The target is the transcriptional regulator MraZ from Anaeromyxobacter.

Target sequence: MFFGTFNHAIDAKGRTSLPVKFRESLAAAGEPRIVLMQYPHWRAVQALPQSVWNELVKKVMDASPLDARTQRSVLKFVSSAHEVDLDANGRVLVPPALREWAGLQKDVVWVGMGRTIHLYDKAAYETQVAEEIPSDQVVDFFGKV

Starting antibody Fv, numbered sequentially along each chain: VH: QVQLQESGPGLVKPSETLSLTCTVSGFSISNFNWHWVRQAPGKGLEWLGVIYTYGKIYYNTPFTSRLTISVDTSKNQFSLKLSSVTAADTAVYYCARPSILQGYHWGQGTLVTVSS VL: EIVLTQSPDFQSVTPKEKVTITCRASQSVFFELHWYQQKPDQSPKLLIKHATLLESGIPSRFSGSGSGTDFTLTINSLEAEDAATYYCQQIFSETATFGQGTKLEIK

In silico complex, binder last:
Amino acid sequence: MFFGTFNHAIDAKGRTSLPVKFRESLAAAGEPRIVLMQYPHWRAVQALPQSVWNELVKKVMDASPLDARTQRSVLKFVSSAHEVDLDANGRVLVPPALREWAGLQKDVVWVGMGRTIHLYDKAAYETQVAEEIPSDQVVDFFGKV
Amino acid sequence: QVQLQESGPGLVKPSETLSLTCTVSGFSISNFNWHWVRQAPGKGLEWLGVIYTYGKIYYNTPFTSRLTISVDTSKNQFSLKLSSVTAADTAVYYCARPSILQGYHWGQGTLVTVSS
Amino acid sequence: EIVLTQSPDFQSVTPKEKVTITCRASQSVFFELHWYQQKPDQSPKLLIKHATLLESGIPSRFSGSGSGTDFTLTINSLEAEDAATYYCQQIFSETATFGQGTKLEIK
């Protein structure tokens, strides 16, 4: 559903464009609104369609009692969530707490993760990715479709 | 190419402490989360624990009393200590780093045998 | 603690056939499930990430599906080189756990 890696910028107020391909996928699914939250396994912002967020919350909240470690993870996950709308220019406002969590500077990278989307600081993302590509194949990997 | 290399004694006596080190080359260890996973001969993968970049450590429940994971940023290494070992702790031990593109980047693994 | 149960433990398979392997979680892991392939004397190799996303360089005969507690790995036209042990892994919580493994052998 969401695929690819896209280089964007975030302004000083925390506004950044959602990639055109991701906006098109949301529109086709009738999903005009997204939820932004911490992604606890990386310094990243996770973005989900509203319906995917509702599915996550329902399955987590309806499940059997969670162990204490899982409960703490779920609480942090849920408490960081912000419902956001795109503005007239296709931009979203990333809340200050999420920008701080992900260390977002000026340049950012949107990454499709199938049913969800991640948003990374570009420098941090490039550090991670550089080790995963052999040196003789290092090219501008970002933005490929 | 950047590599993860496990090192430590291949033989450990019962009741002693198994100590392993994962040496990282080519990048700073402090920028990543680090996992230990093991696999007993003929058995499946068993996750042992993780240390996150922000310093928090989580252990698999059966190991919470015996397992210590630590980081030495000056040597670009992270380590595992498993106390009070028995023959059941004989396994190939892997260090692993989560990867955005490839799931986990795994070390080569090192066999540790627990025997008298 | 989240327990992953794979089925079957072992399967003898014929080349070019469709093979399915299942992974059931003791509680919801949402889409935070990976599939790995492991051949003898090798480190595990990622096939599918986040339940459905095919890893780069993995043949398109591999696919993943499911969410929540029930997940499936499918090999649509088995090749001889696919004989291996397959593991699911959850990454939903701040811990990570693996299923017990499914061994595929070629008839």

All structures and binding outcomes described here are computed predictions, not measurements.

The first mutant is L:F30S/L:L53Q (H: and L: mark the antibody's heavy and light chains, and target residues have no prefix). In the starting design, which serves as the reference, L:Phe30 in CDR-L1 rests against Leu56, and L:Leu53 in CDR-L2 touches Phe3 and Met113. The mutant ranks lower and is set aside. It cannot be placed reliably on the target, so its contacts are unknown. Both polar replacements probably give up hydrophobic packing, but their effects cannot be separated.

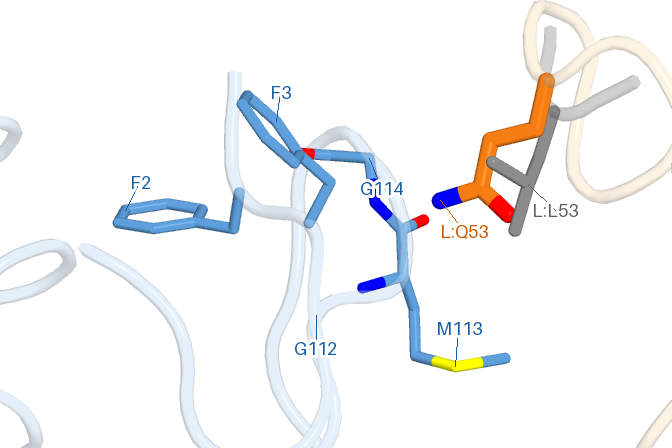
L:L53Q beside Phe3 and Met113, with the old side chain in gray, the new one in orange and target residues in blue. The close-ups each come from a single predicted structure, whose polar contacts are dashed; the description keeps to bonds found in a majority of the models.

H:Y54W/H:L101T changes two heavy-chain loops. H:Tyr54 in CDR-H2 lies against Arg43, while H:Leu101 in CDR-H3 touches Val129 and Ile133 and hydrogen-bonds to Glu132 through its backbone. The pair is predicted to be advantageous and becomes the reference. H:Trp54 reaches across Trp42, Arg43 and Trp101, whereas H:Thr101 only grazes Met113. Elsewhere, H:Thr61 gains a hydrogen bond to Arg69. The broad indole plausibly suits this aromatic patch well enough to outweigh the lost leucine contacts.

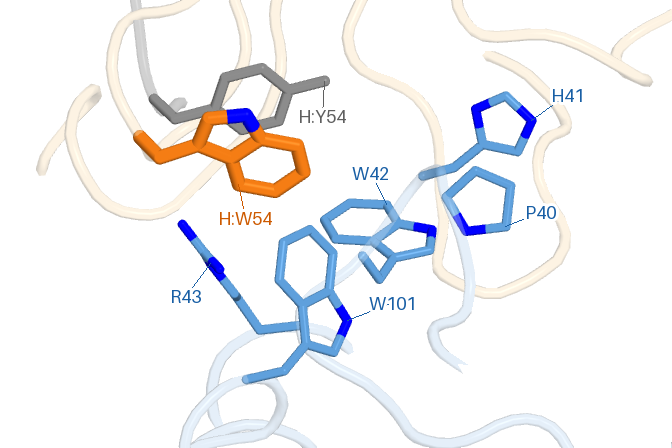
H:Y54W with His41, Trp42, Arg43 and Trp101.

In H:I100V/L:S93L, the outgoing H:Ile100 of CDR-H3 sits against Tyr120, Tyr125 and Gln128, with a backbone hydrogen bond to Trp42. L:Ser93 of CDR-L3 bonds to His41, also through its backbone. Predicted binding is stronger, and both replacements are carried forward. H:Val100 occupies much the same site as the isoleucine. L:Leu93 keeps the His41 bond and adds packing against the helical residues Ser73 and Phe77. That extra nonpolar contact may explain the gain, which comes despite a lost hydrogen bond between H:Tyr52 and His41.

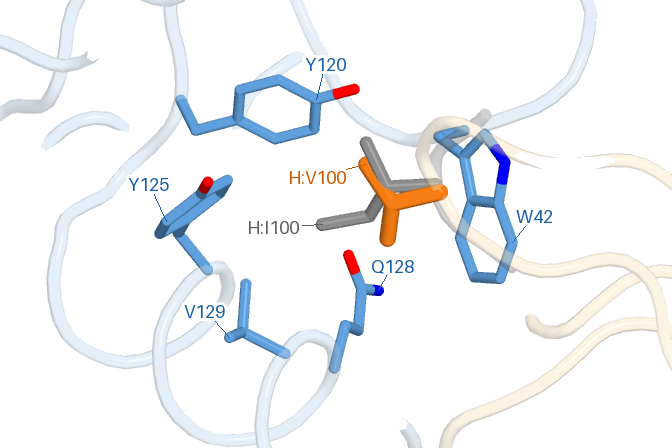
H:I100V among Trp42, Tyr120, Tyr125 and Gln128.

L:F30H replaces a phenyl ring that, in the current reference, covers Leu48, Val52, Glu55 and Leu56. This mutant scores below the reference. The histidine stays against Leu56 and hydrogen-bonds to the Val52 backbone, but loses the rest of the packing. The largely aliphatic surface seems to prefer a hydrophobic ring to a smaller, polar one.

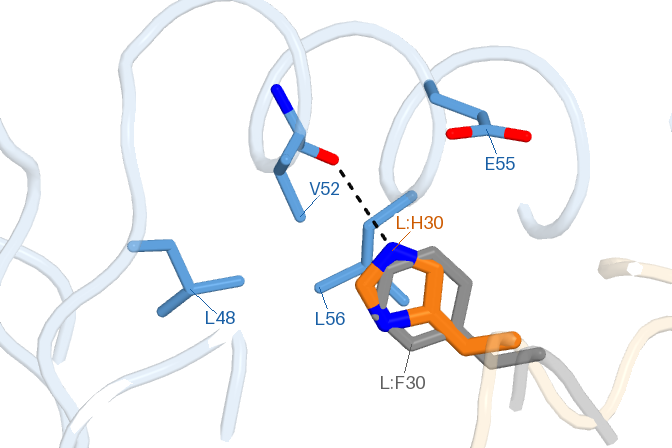
L:F30H facing Leu48, Val52, Glu55 and Leu56.

H:S99G/H:V100P alters neighbors in CDR-H3. H:Ser99 only brushes Trp42 and Glu132, while H:Val100 nestles among Trp42, Tyr120, Tyr125 and Gln128. The combination is predicted to be strongly damaging. Glycine makes a faint contact with Trp42, and proline keeps Gln128 and a backbone contact with Tyr120 but loses the aromatic packing. A flexible glycine next to a constrained proline may reshape the loop, though neither can be blamed alone.

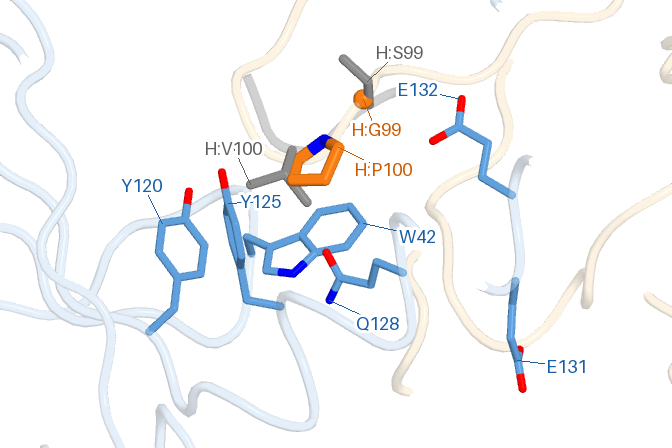
H:S99G/H:V100P near Trp42, Tyr120, Gln128 and Glu132.

H:Q102A/L:S28R replaces H:Gln102, a CDR-H3 residue with no consistent target contact, and L:Ser28, which lies against Lys59 from CDR-L1. It ranks far below the reference, and the prediction gives no dependable binding orientation. Repulsion between the arginine and Lys59 is one possible cause, and a loss of support within CDR-H3 is another.

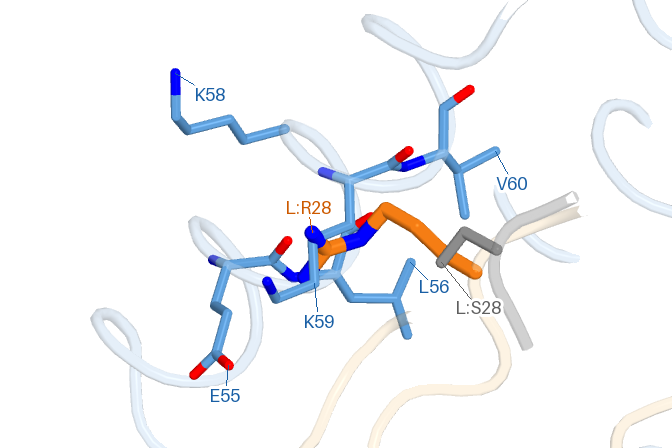
L:S28R near Glu55, Lys58 and Lys59, with the mutant superimposed on the reference pose.

In H:N33H/H:V100P, the proline is paired with a CDR-H1 replacement. H:Asn33 hydrogen-bonds to the His41 backbone, and H:Val100 occupies its site by Trp42 and Tyr120. The mutant is predicted to bind worse. H:His33 retains the hydrogen bond and leans on His41 and Trp42, while H:Pro100 contacts Trp42, Tyr120, Gln128 and Val129. H:Trp54 loses Trp101, which could reflect crowding by the histidine, but the contacts offer no clear explanation.

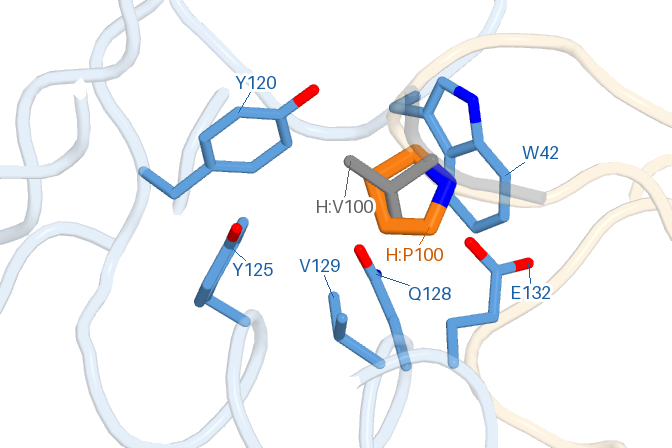
H:V100P with Trp42, Tyr120, Gln128 and Val129.

H:W54Y/H:V100K restores tyrosine where the indole now spans His41, Trp42, Arg43 and Trp101, and puts lysine in the valine's mostly aromatic site. Predicted binding is much weaker. The tyrosine trades that packing for a hydrogen bond to the Pro40 backbone. The lysine still touches Trp42, Tyr120 and Gln128 and hydrogen-bonds to the latter two, but forms no salt bridge. Reduced aromatic contact and a partly buried charge may both contribute.

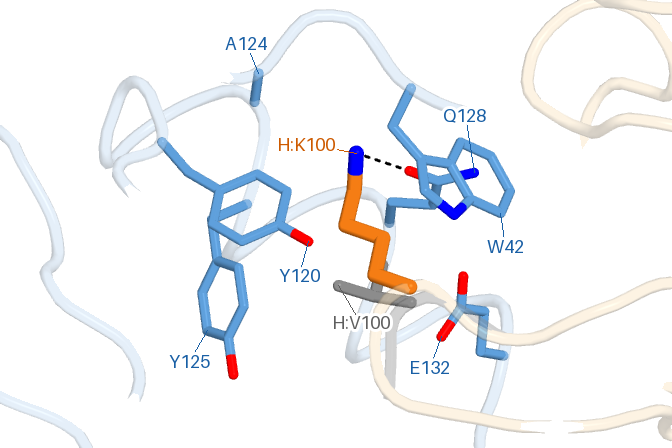
H:V100K beside Trp42, Tyr120, Tyr125 and Gln128.

H:F32M exchanges a CDR-H1 ring that contacts Trp42, Gln128 and Glu131 for a flexible side chain. It ranks lower. Methionine keeps Trp42 and Gln128 but no longer reaches Glu131, and neighboring contacts rearrange. The flat, rigid phenyl ring probably fills this space better.

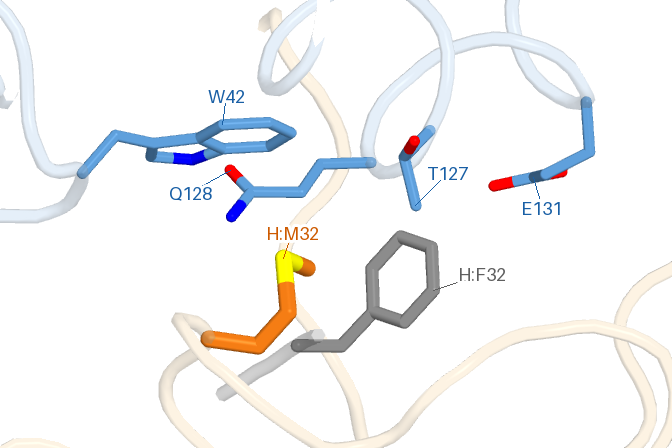
H:F32M with Trp42, Thr127, Gln128 and Glu131.

H:N33R places a long, charged side chain where asparagine bonds to the His41 backbone. The mutant scores far below the reference. No trustworthy pose emerges, so it is only an inference that arginine is too large for this close approach to the target loop.

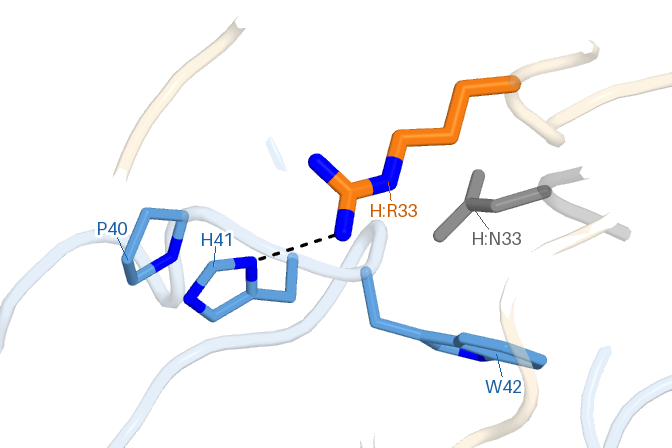
H:N33R next to Pro40, His41 and Trp42.

H:W54D substitutes a small acidic residue for the indole covering His41, Trp42, Arg43 and Trp101. This is predicted to be very damaging. The aspartate forms a salt bridge with Arg43, but the packing disappears and the antibody shifts on the target. A charge pair apparently cannot make up for the ring's broad surface.

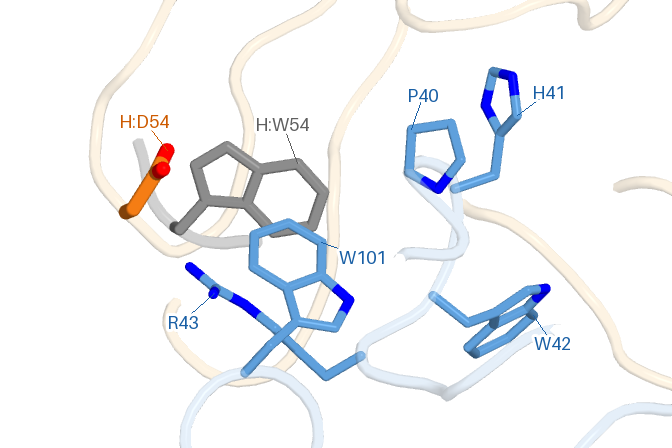
H:W54D facing His41, Trp42, Arg43 and Trp101.

H:W54K puts the opposite charge at the same aromatic patch. It ranks far lower than the reference. Lysine finds no stable partner, the pose moves, and the H:Asn33 bond to His41 is lost. Repulsion from Arg43 may contribute, but since both charges fare poorly, loss of the indole is the likelier common cause.

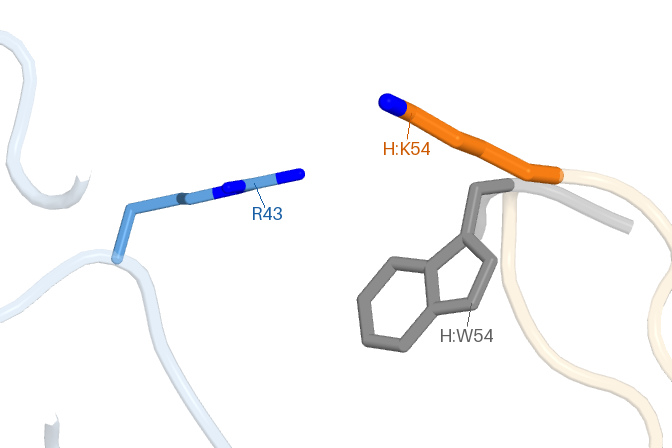
H:W54K near Arg43, with the reference antibody superimposed on the mutant's pose.

H:S99D/L:L93G changes the serine that skims Trp42 and Glu132, along with the leucine that rests on Ser73 and Phe77. The mutant is predicted to bind much worse. H:Asp99 brings a negative charge close to Glu132, and L:Gly93 keeps the backbone bond to His41 but has no side chain to meet the helix. H:Trp54 also loses His41 and Trp42. Repulsion and lost packing are both plausible causes.

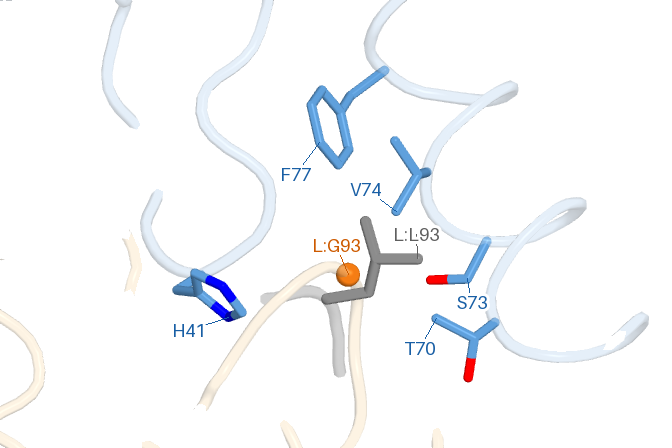
L:L93G with His41, Ser73 and Phe77.

H:F27N/H:V100P replaces H:Phe27, which lies against Glu131 from CDR-H1, and the valine beside Trp42, Tyr120, Tyr125 and Gln128. This mutant scores above the reference and takes its place. H:Asn27 hardly meets Glu131, while H:Pro100 contacts Trp42, Tyr120, Gln128 and Val129. The pose shifts, bringing H:Asn33 and H:Pro98 against Trp42 and H:Gln102 against Glu132. A closer fit around Trp42 may account for the gain. Because the same proline appears in two lower-ranking mutants, the outcome seems to depend on what accompanies it.

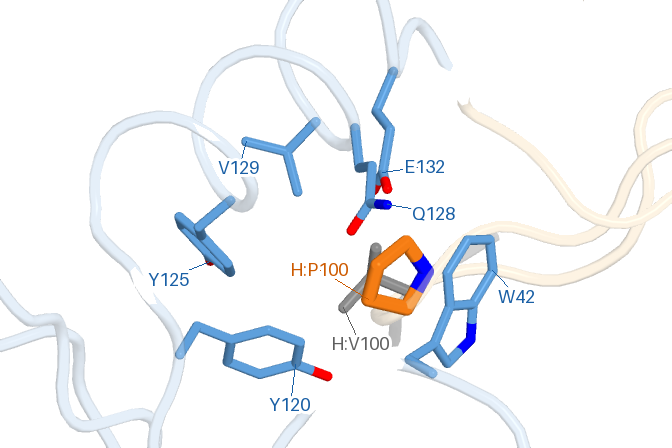
H:V100P near Trp42, Tyr120, Gln128, Val129 and Glu132.

H:S99K acts on a serine that, in the new reference, touches and hydrogen-bonds to Glu132. Predicted binding is stronger, and the replacement is kept. The lysine forms a salt bridge with Glu132, and as the pose adjusts, H:Arg97 gains one with Glu131, although H:Pro100 loses Tyr120. Charge complementarity with this acidic stretch of helix is the likely reason, consistent with the low rank of the mutant carrying aspartate here.

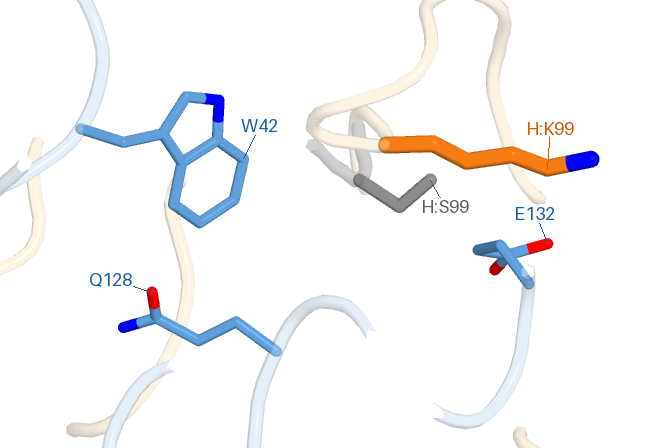
H:S99K beside Trp42, Gln128 and Glu132.

The best design overall carries H:F27N/H:Y54W/H:S99K/H:I100P/H:L101T/L:S93L. It ranks far above the starting design, and its interface is predicted with confidence.

Final sequence: VH: QVQLQESGPGLVKPSETLSLTCTVSGNSISNFNWHWVRQAPGKGLEWLGVIYTWGKIYYNTPFTSRLTISVDTSKNQFSLKLSSVTAADTAVYYCARPKPTQGYHWGQGTLVTVSS VL: EIVLTQSPDFQSVTPKEKVTITCRASQSVFFELHWYQQKPDQSPKLLIKHATLLESGIPSRFSGSGSGTDFTLTINSLEAEDAATYYCQQIFLETATFGQGTKLEIK

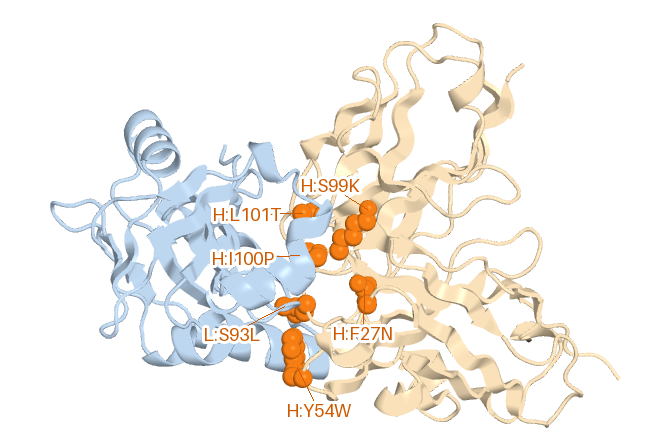
The whole final complex, with the target in pale blue, the antibody in pale orange and side chains that differ from the start as orange spheres.

The predictions favor a binder that encloses the target's His41–Arg43 loop. Tryptophan at H:54 spans this loop and Trp101, phenylalanine at H:32 lies against Trp42, and a compact asparagine at H:33 bonds to the His41 backbone. The backbone of CDR-L3 holds His41 as well. On the nearby helix, Glu131 and Glu132 favor positive partners, supplied by H:Lys99 and H:Arg97. A compact nonpolar residue at H:100 fits between Trp42 and Gln128, although valine and proline rank higher only alongside other replacements. In the light chain, the preferred residues are hydrophobic: phenylalanine at L:30 against Val52 and Leu56, and probably leucine at L:93 against Phe77.

The predictions disfavor either charge at H:54, arginine at H:33, methionine at H:32 and polar residues at L:30. Paired replacements also suggest, less firmly, avoiding aspartate or glycine at H:99, lysine at H:100, glycine at L:93 and arginine near Lys59. At the hydrophobic patches, a new hydrogen bond or salt bridge is not predicted to repay the loss of a well-packed ring.